# Editing a nanobody against a Cimex lectularius rhodanese domain

The target is a rhodanese domain-containing protein from Cimex lectularius.

Target sequence: MSFVKTVKTIVLLSFPKKISNLAVPRVAMKSSVIKPSVYSSVFLPTRSMAEGQKTKTVAIEELLALAEKMSDPSVNALIIDVREPNEISETGIIPGGVNIPLGTVKAAMELPPDEFLSKYGKKKPDLDTKIIVSCRSGKRSTDAYQCLEKLGYTNLLNYDGGWLGYDKYKKEKCS

Starting nanobody, numbered sequentially along the chain: DVQLQASGGGSVQAGGSLRLSCVASQNIDSFDNIGWYRQVPGSQRERVALIVSGKLNYAGSVEGRFTISRDNAKNSIYLQMNNLKPEDSAVYYCRALLGRTYWGQGTQVTVSS

Predicted complex (target, then binder):
């Protein structure tokens, strides 16, 4: 129990670290260095325009653990696969997932709850519901993540391994 | 896209039997929610029998009389309907849920008194 606390806290001591980074953004550092790597990480705060592709990711193991729990209606989570329906028909879908093609994500999230349930077989997520997005290989799920973020969803994860990563893991597990 | 084709409907006398078949255009091993709904004119489609994650789920009005089964090798699900009653008359639809809902064409079942 207590080990969990190591947590964050202290990473709070990041203050010092953050503070030093804070000093770095000073132009005075020298413009001679064209490698603004520190720069990139330092001003990654709001929208990260240069990082429009960045998302909070999740590993296959965490995805599988969640998928295994998805039969429990008390689990406040949703796995969204944004591939097109024909791709889903050919391969199947991660158990417990819903298929909402990328171009329809906004429209799907605007459905009334009973229509969402009827169409996708899962209750419509609240804004704080844990949502994992996935696609074939990670690219479309990054776009979906950003779309959902703009719609106000606050608990998003991107499984950027996609169906390809899931299927490979499943086959290596021998079923 | 997944296509479902239902067949086996027809007319029978009360007490008779029919067997409905639904054939999917794709392998159905991945489908964890598949089965049958029915609709009478003017009403919403109602659940008849489903296979959900391997477990059978029947409407109370048909339990004991209807049996759902699936044959993955034939990409098919079946509904054996015994001891049919006039209130079982309806258009029967197969439905599959694989990330979203797919419906088949209906097949008419008519049970005469």
């Amino acid at each position: 129990m207590s080990f969990v606390k190591t947590v964050k806290t202290i990473v709070l001591l990041s203050f010092p670290k953050k503070i030093s980074n804070l000093a770095v953004p000073r132009v005075a550092m020298k413009s001679s260095v064209i490698k603004p790597s520190v720069y990139s990480s330092v001003f990654l705060p709001t929208r990260s325009m240069a990082e429009g592709q960045k998302t909070k990711t999740v590993a296959i193991e965490e995805l599988l653990a969640l998928a295994e729990k998805m039969s429990d209606p008390s689990v406040n989570a949703l796995i969204i696969d944004v591939r097109e329906p024909n791709e889903i028909s050919e391969t199947g879908i991660i158990p417990g997932g819903v298929n909402i093609p990328l171009g329809t994500v906004k429209a799907a999230m605007e459905l009334p709850p009973d229509e969402f349930l009827s169409k996708y077989g899962k209750k419509k997520p609240d804004l704080d519901t844990k949502i994992i997005v996935s696609c074939r290989s990670g690219k479309r799920s990054t776009d979906a993540y950003q779309c959902l973020e703009k719609l106000g969803y606050t608990n998003l994860l991107n499984y950027d391994g996609g169906w390809l990563g899931y299927d490979k893991y499943k086959k290596e597990k021998c079923s | 896209d997944v296509q479902l084709q239902a067949s086996g409907g027809g007319s029978v006398q009360a007490g008779g039997s029919l067997r409905l078949s639904c054939v999917a255009s794709q392998n159905i091993d991945s489908f964890d929610n598949i089965g049958w709904y029915r609709q009478v004119p003017g009403s919403q489609r109602e659940r008849v029998a489903l296979i959900v994650s391997g477990k059978l789920n029947y409407a109370g009005s048909v339990e004991g009389r209807f049996t759902i089964s699936r044959d993955n090798a034939k990409n098919s699900i079946y509904l054996q309907m015994n001891n049919l009653k006039p209130e079982d008359s309806a258009v029967y639809y197969c439905r599959a849920l694989l990330g979203r809902t797919y419906w088949g064409q209906g097949t008419q079942v008519t049970v005469s008194s």

All structures and effects described here are computed, and none is measured in an experiment.

## 1. Position 98

The first variant has proline in place of the binder's Leu98, in CDR3. It scores below the starting design, which remains the incumbent. Neither has a dependable modelled placement on the target, so contacts cannot explain the difference.

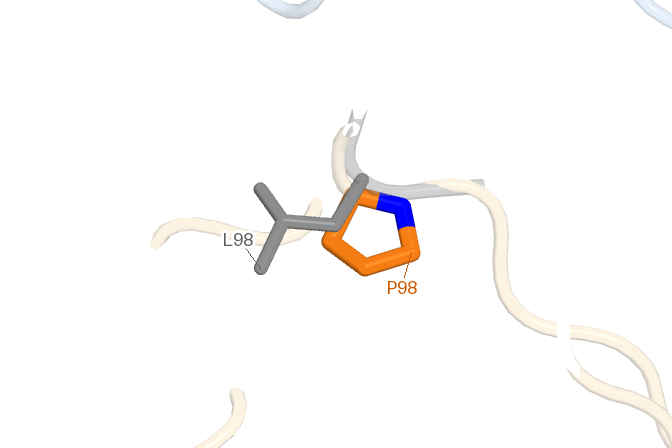
Proline in place of Leu98, with no target residue near enough to draw; close-ups show old side chains in gray, new ones in orange and target residues in blue. Here and below, any dashes link polar atoms that lie close in one sampled model; a bond that most other predictions lack is treated as absent in the text.

## 2. Position 99

Serine in place of Gly99, also in CDR3, is predicted to be harmful and is dropped. Serine restricts the backbone more than glycine does, but with the binding mode still unresolved, the cause is unclear.

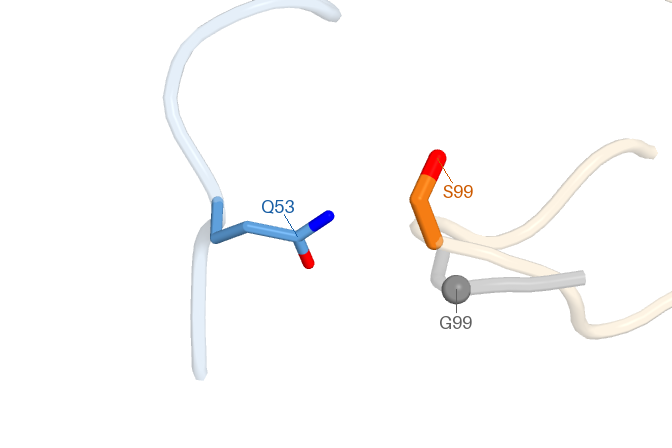
Serine in place of Gly99, with target Gln53.

## 3. Positions 26, 30 and 102

This variant has leucine in place of Gln26 and asparagine in place of Ser30 in CDR1, plus phenylalanine in place of Tyr102 in CDR3. Predicted affinity increases, and it becomes the incumbent.

A defined binding mode now appears. Leu26 rests against target Ser89, and Phe102 against target Pro85. Asn30 hydrogen-bonds to the target backbone at Ser89 and Glu90 and lies against Gly92. This comparison alone cannot divide the credit among the edits.

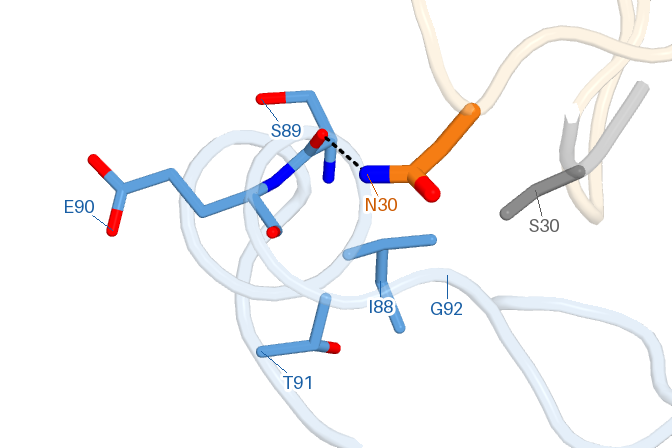
Asparagine in place of Ser30, with target Ile88 through Gly92.

## 4. Position 30

Serine in place of Asn30 reverses one of those edits. The predicted effect is negative, so asparagine stays.

Without the amide that bonds to target Ser89 and Glu90, the placement becomes uncertain again. Serine is probably too short to reach those backbone groups at the end of the target's helix.

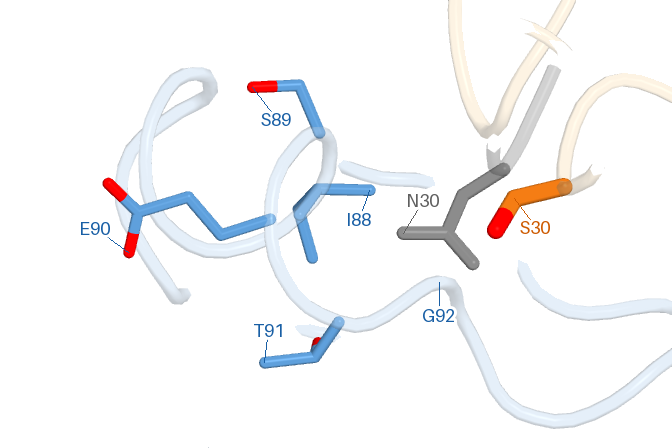
Serine in place of Asn30, with target Ile88 through Gly92.

## 5. Positions 31, 99 and 101

Next come tyrosine in place of Phe31 in CDR1, and proline in place of Gly99 and alanine in place of Thr101 in CDR3. The variant scores far below the incumbent and is discarded.

In the incumbent, Phe31 only grazes target Ser89, Gly99 pairs backbone to backbone with target Asn99, and Thr101 hydrogen-bonds to the target backbone at Ser118 and Lys119. The variant has no reliable docking position. Proline lacks a backbone NH and alanine lacks threonine's hydroxyl, so either could contribute.

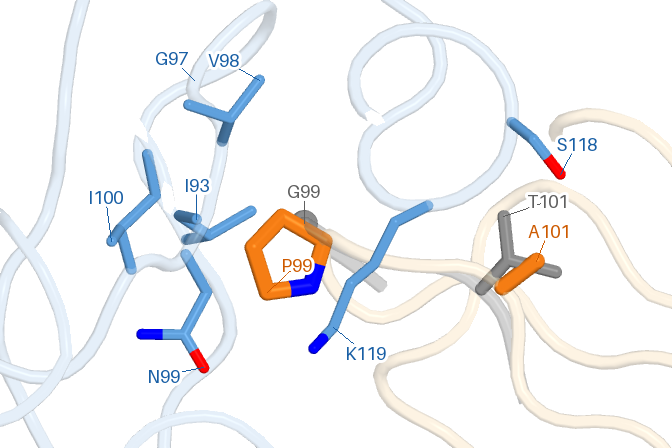
Proline in place of Gly99 and alanine in place of Thr101, with target residues including Asn99, Ser118 and Lys119.

## 6. Position 99

Alanine in place of Gly99 is expected to hurt badly, and glycine stays.

Adding just a methyl group leaves the complex unresolved. The binder's backbone bond to the target strand at Asn99 may require a very close approach, or a loop conformation that only glycine adopts easily.

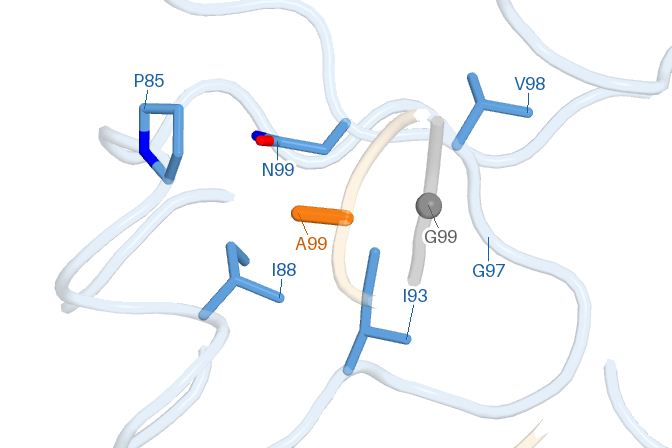
Alanine in place of Gly99, with target residues including Gly97, Val98 and Asn99.

## 7. Position 98

With valine in place of Leu98, predicted affinity decreases, so the incumbent stands.

Leucine sits against target Ile88, whereas the valine variant has no settled position. Both side chains are hydrophobic, which suggests that reach and shape matter too: valine is shorter and branches nearer the backbone.

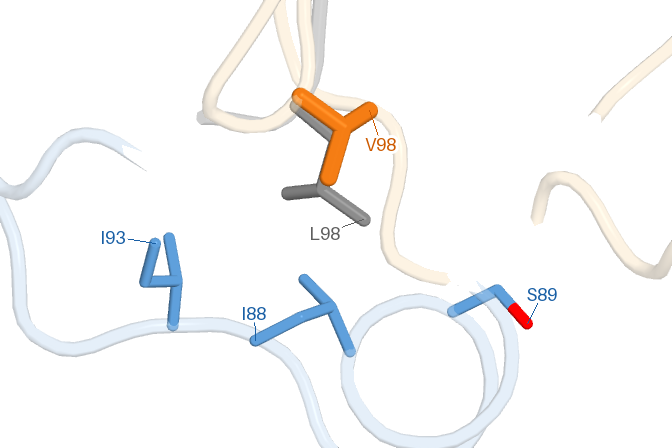
Valine in place of Leu98, with target Ile88, Ser89 and Ile93.

## 8. Position 32

Tryptophan in place of Asp32, in CDR1, is predicted to be helpful and is carried forward.

Aspartate makes no lasting target contact, while tryptophan lies across target Pro95, Gly96 and Lys122. A broad ring plausibly suits the exposed surface of a proline-glycine loop. The binder also shifts: Leu98 gains contact with target Gly92, and Thr101 gains a hydrogen bond to the backbone of target Gly121.

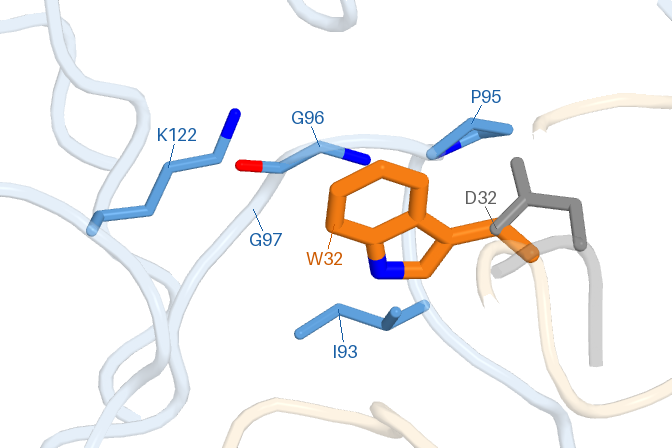
Tryptophan in place of Asp32, with target residues including Pro95, Gly96 and Lys122.

## 9. Positions 32, 97 and 98

This variant carries threonine in place of Trp32 and, in CDR3, phenylalanine in place of both Leu97 and Leu98. The predicted effect is strongly negative, and none is kept.

In the incumbent, Trp32 covers the target's Pro95 loop, Leu97 brushes target Tyr120 and Gly121, and Leu98 fits against target Ile88, Gly92 and Ile93. The variant cannot be placed with confidence. Losing the tryptophan ring, crowding CDR3, or both could be responsible.

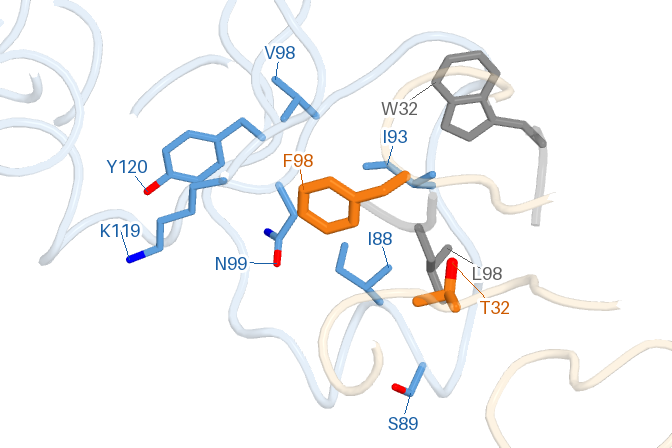
Phenylalanine in place of Leu98 and threonine in place of Trp32, with target residues including Ile88, Ile93 and Tyr120.

## 10. Position 99

Aspartate in place of Gly99 scores far below the incumbent, which is retained.

The backbone pairing with target Asn99 again gives way to an uncertain arrangement. Charge may add a penalty, but neutral serine and alanine also score below glycine, so the likelier common problem is having a side chain at all.

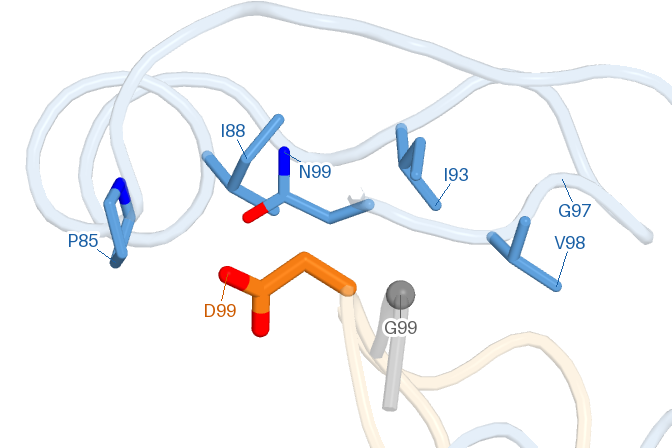
Aspartate in place of Gly99, with target residues including Ile93, Val98 and Asn99.

## 11. Positions 26, 32 and 54

Here the edits are glutamine in place of Leu26, aspartate in place of Trp32, and aspartate in place of Gly54 in CDR2. Predicted affinity decreases sharply, and the set is dropped.

Beforehand, Leu26 only skims target Ser89 and Gly54 has no consistent contact, while Trp32 covers target Pro95, Gly96 and Lys122. Afterwards, no clear binding mode remains. Variant 8 makes the loss of tryptophan the leading suspect, though the other edits may contribute.

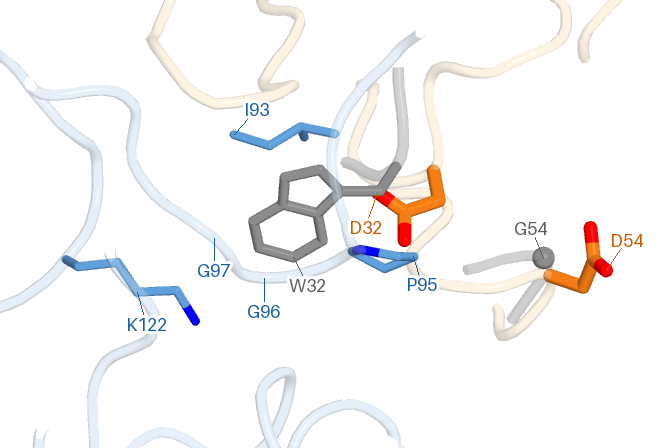
Aspartate in place of both Trp32 and Gly54, with target residues including Pro95, Gly96 and Lys122.

## 12. Position 101

Valine in place of Thr101 is expected to help, and this variant becomes the incumbent.

Threonine's side chain hydrogen-bonds to the target backbone at Ser118, Lys119 and Gly121. Valine gives up those bonds, keeps the backbone-to-backbone bond with Lys119, and nestles against Lys119 and Tyr120 as the binder shifts. The two side chains have similar shapes, so nonpolar contact seems to be worth more here than a hydroxyl, which must shed water to bind.

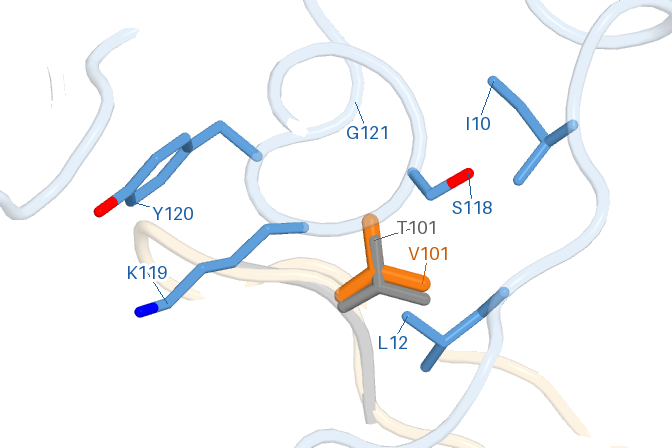
Valine in place of Thr101, with target residues including Ser118 through Gly121.

## 13. Position 53

Lysine in place of Ser53, in CDR2, is predicted to be very harmful and is not kept.

Serine lightly touches target Pro95, while lysine finds no steady partner. The binder moves, and Asn30 gains a hydrogen bond to the backbone of target Glu90. However, Trp32 loses target Gly96, and Leu98 loses target Gly92 and Ile93. Those losses may outweigh the new bond.

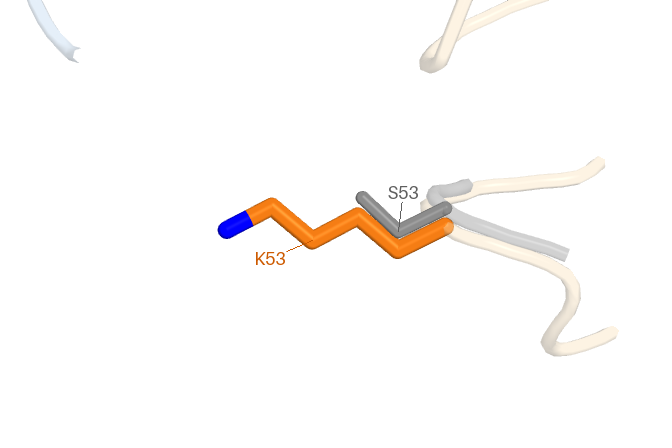
Lysine in place of Ser53, with no target residue near enough to draw.

## 14. Position 31

Isoleucine in place of Phe31 scores above the incumbent and is carried forward.

Neither side chain makes steady contact with the target. The binder shifts, perhaps through a change in how CDR1 sits, but the contacts do not explain the gain.

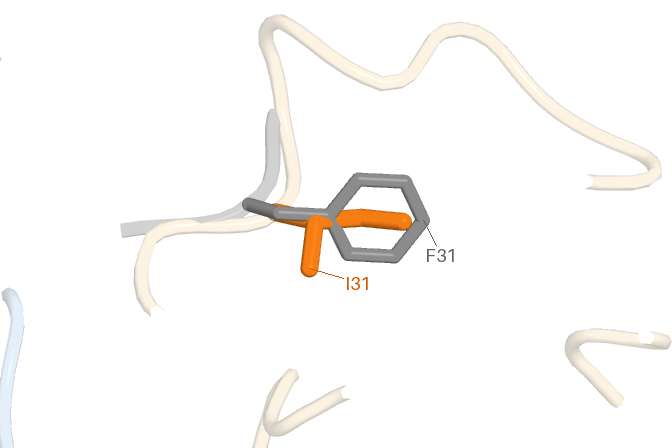
Isoleucine in place of Phe31, with no target residue near enough to draw.

## 15. Position 53

Lysine in place of Ser53 is tried again, now with Ile31 present. The predicted effect is negative, so serine stays.

This time lysine lies against target Pro95, which serine only grazes, so more contact does not guarantee a better design. The binder moves in both lysine variants, suggesting that this long, charged side chain disturbs the fit elsewhere.

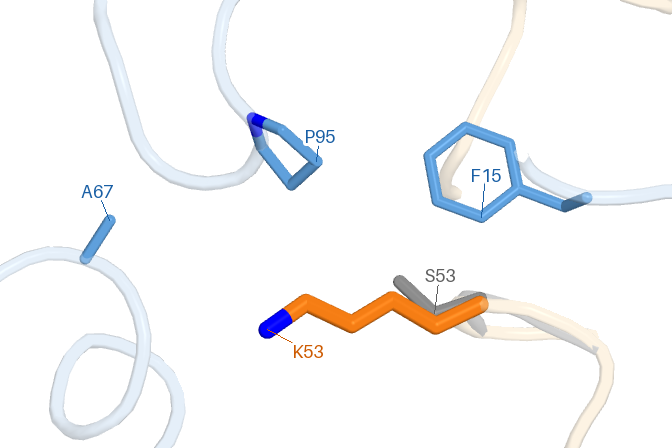
Lysine in place of Ser53, with target Phe15, Ala67 and Pro95.

## 16. Position 26

Glutamine in place of Leu26 is predicted to be harmless, scoring about level with the incumbent, which keeps its leucine.

Leucine rests on target Ser89, and glutamine hydrogen-bonds to it instead. Either seems adequate, which suggests that this edit is not the main cause of the drop in variant 11.

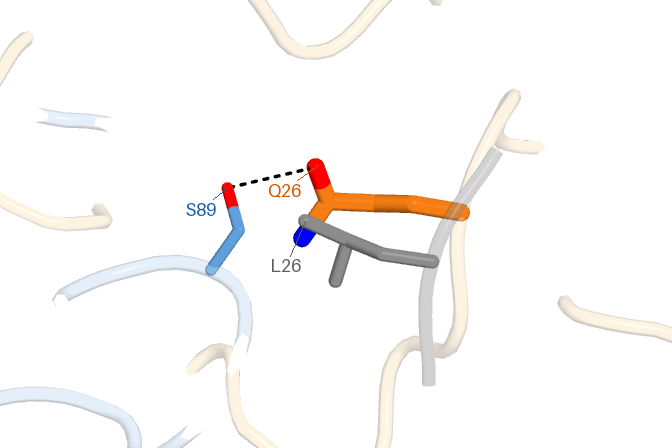
Glutamine in place of Leu26, with target Ser89.

## 17. Positions 99, 100 and 101

This variant has glutamine in place of Gly99, tyrosine in place of Arg100 and alanine in place of Val101, all in CDR3. Predicted affinity decreases steeply, and the incumbent is unchanged.

In the incumbent, Gly99 bonds to target Asn99, while Arg100 and Val101 lie against target Lys119 and Tyr120. Tyrosine would remove the like-charge pairing of Arg100 with Lys119, but the variant has no trustworthy placement. Earlier results make the loss of glycine a likely cause, although the edits cannot be separated.

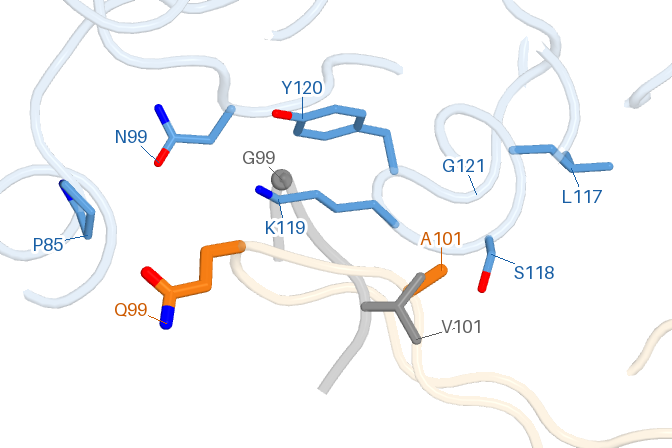
Alanine in place of Val101 and glutamine in place of Gly99, with target residues including Asn99, Lys119 and Tyr120.

## What the predictions favor

The best design overall is variant 14, which differs from the start by Leu26, Asn30, Ile31, Trp32, Val101 and Phe102. It scores far above the start, and its predicted interface is moderately confident.

Final sequence: DVQLQASGGGSVQAGGSLRLSCVASLNIDNIWNIGWYRQVPGSQRERVALIVSGKLNYAGSVEGRFTISRDNAKNSIYLQMNNLKPEDSAVYYCRALLGRVFWGQGTQVTVSS

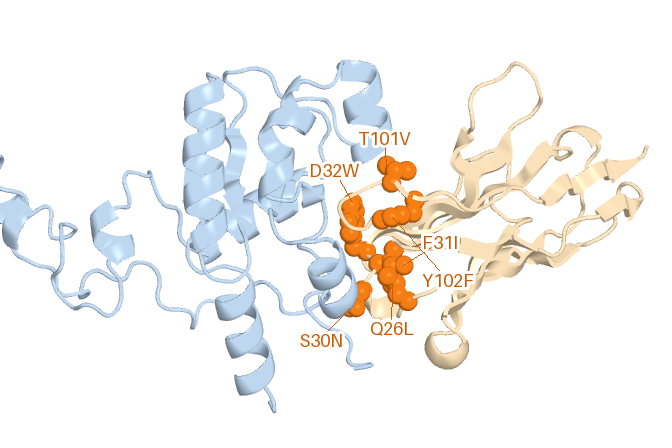
The final complex, with the target in pale blue, the binder in pale orange and side chains that differ from the start as orange spheres.

In CDR1, the predictions favor asparagine at 30 to reach the backbone of target Ser89 and Glu90, and a broad tryptophan ring at 32 over target Pro95 and Gly96. Position 26 accepts leucine or glutamine. Isoleucine is preferred to phenylalanine at 31, for reasons the contacts leave open.

In CDR3, they favor leucine at 98 against target Ile88, Gly92 and Ile93, glycine at 99 for backbone pairing with target Asn99, and nonpolar valine at 101 against target Lys119 and Tyr120. Arg100 shares that last patch despite the nearby positive charge, but neither it nor Phe102 is tested alone.

The predictions argue against shortening Asn30 to serine, giving up Trp32, putting valine or proline at 98, placing lysine at 53 and, most consistently, adding a side chain at 99.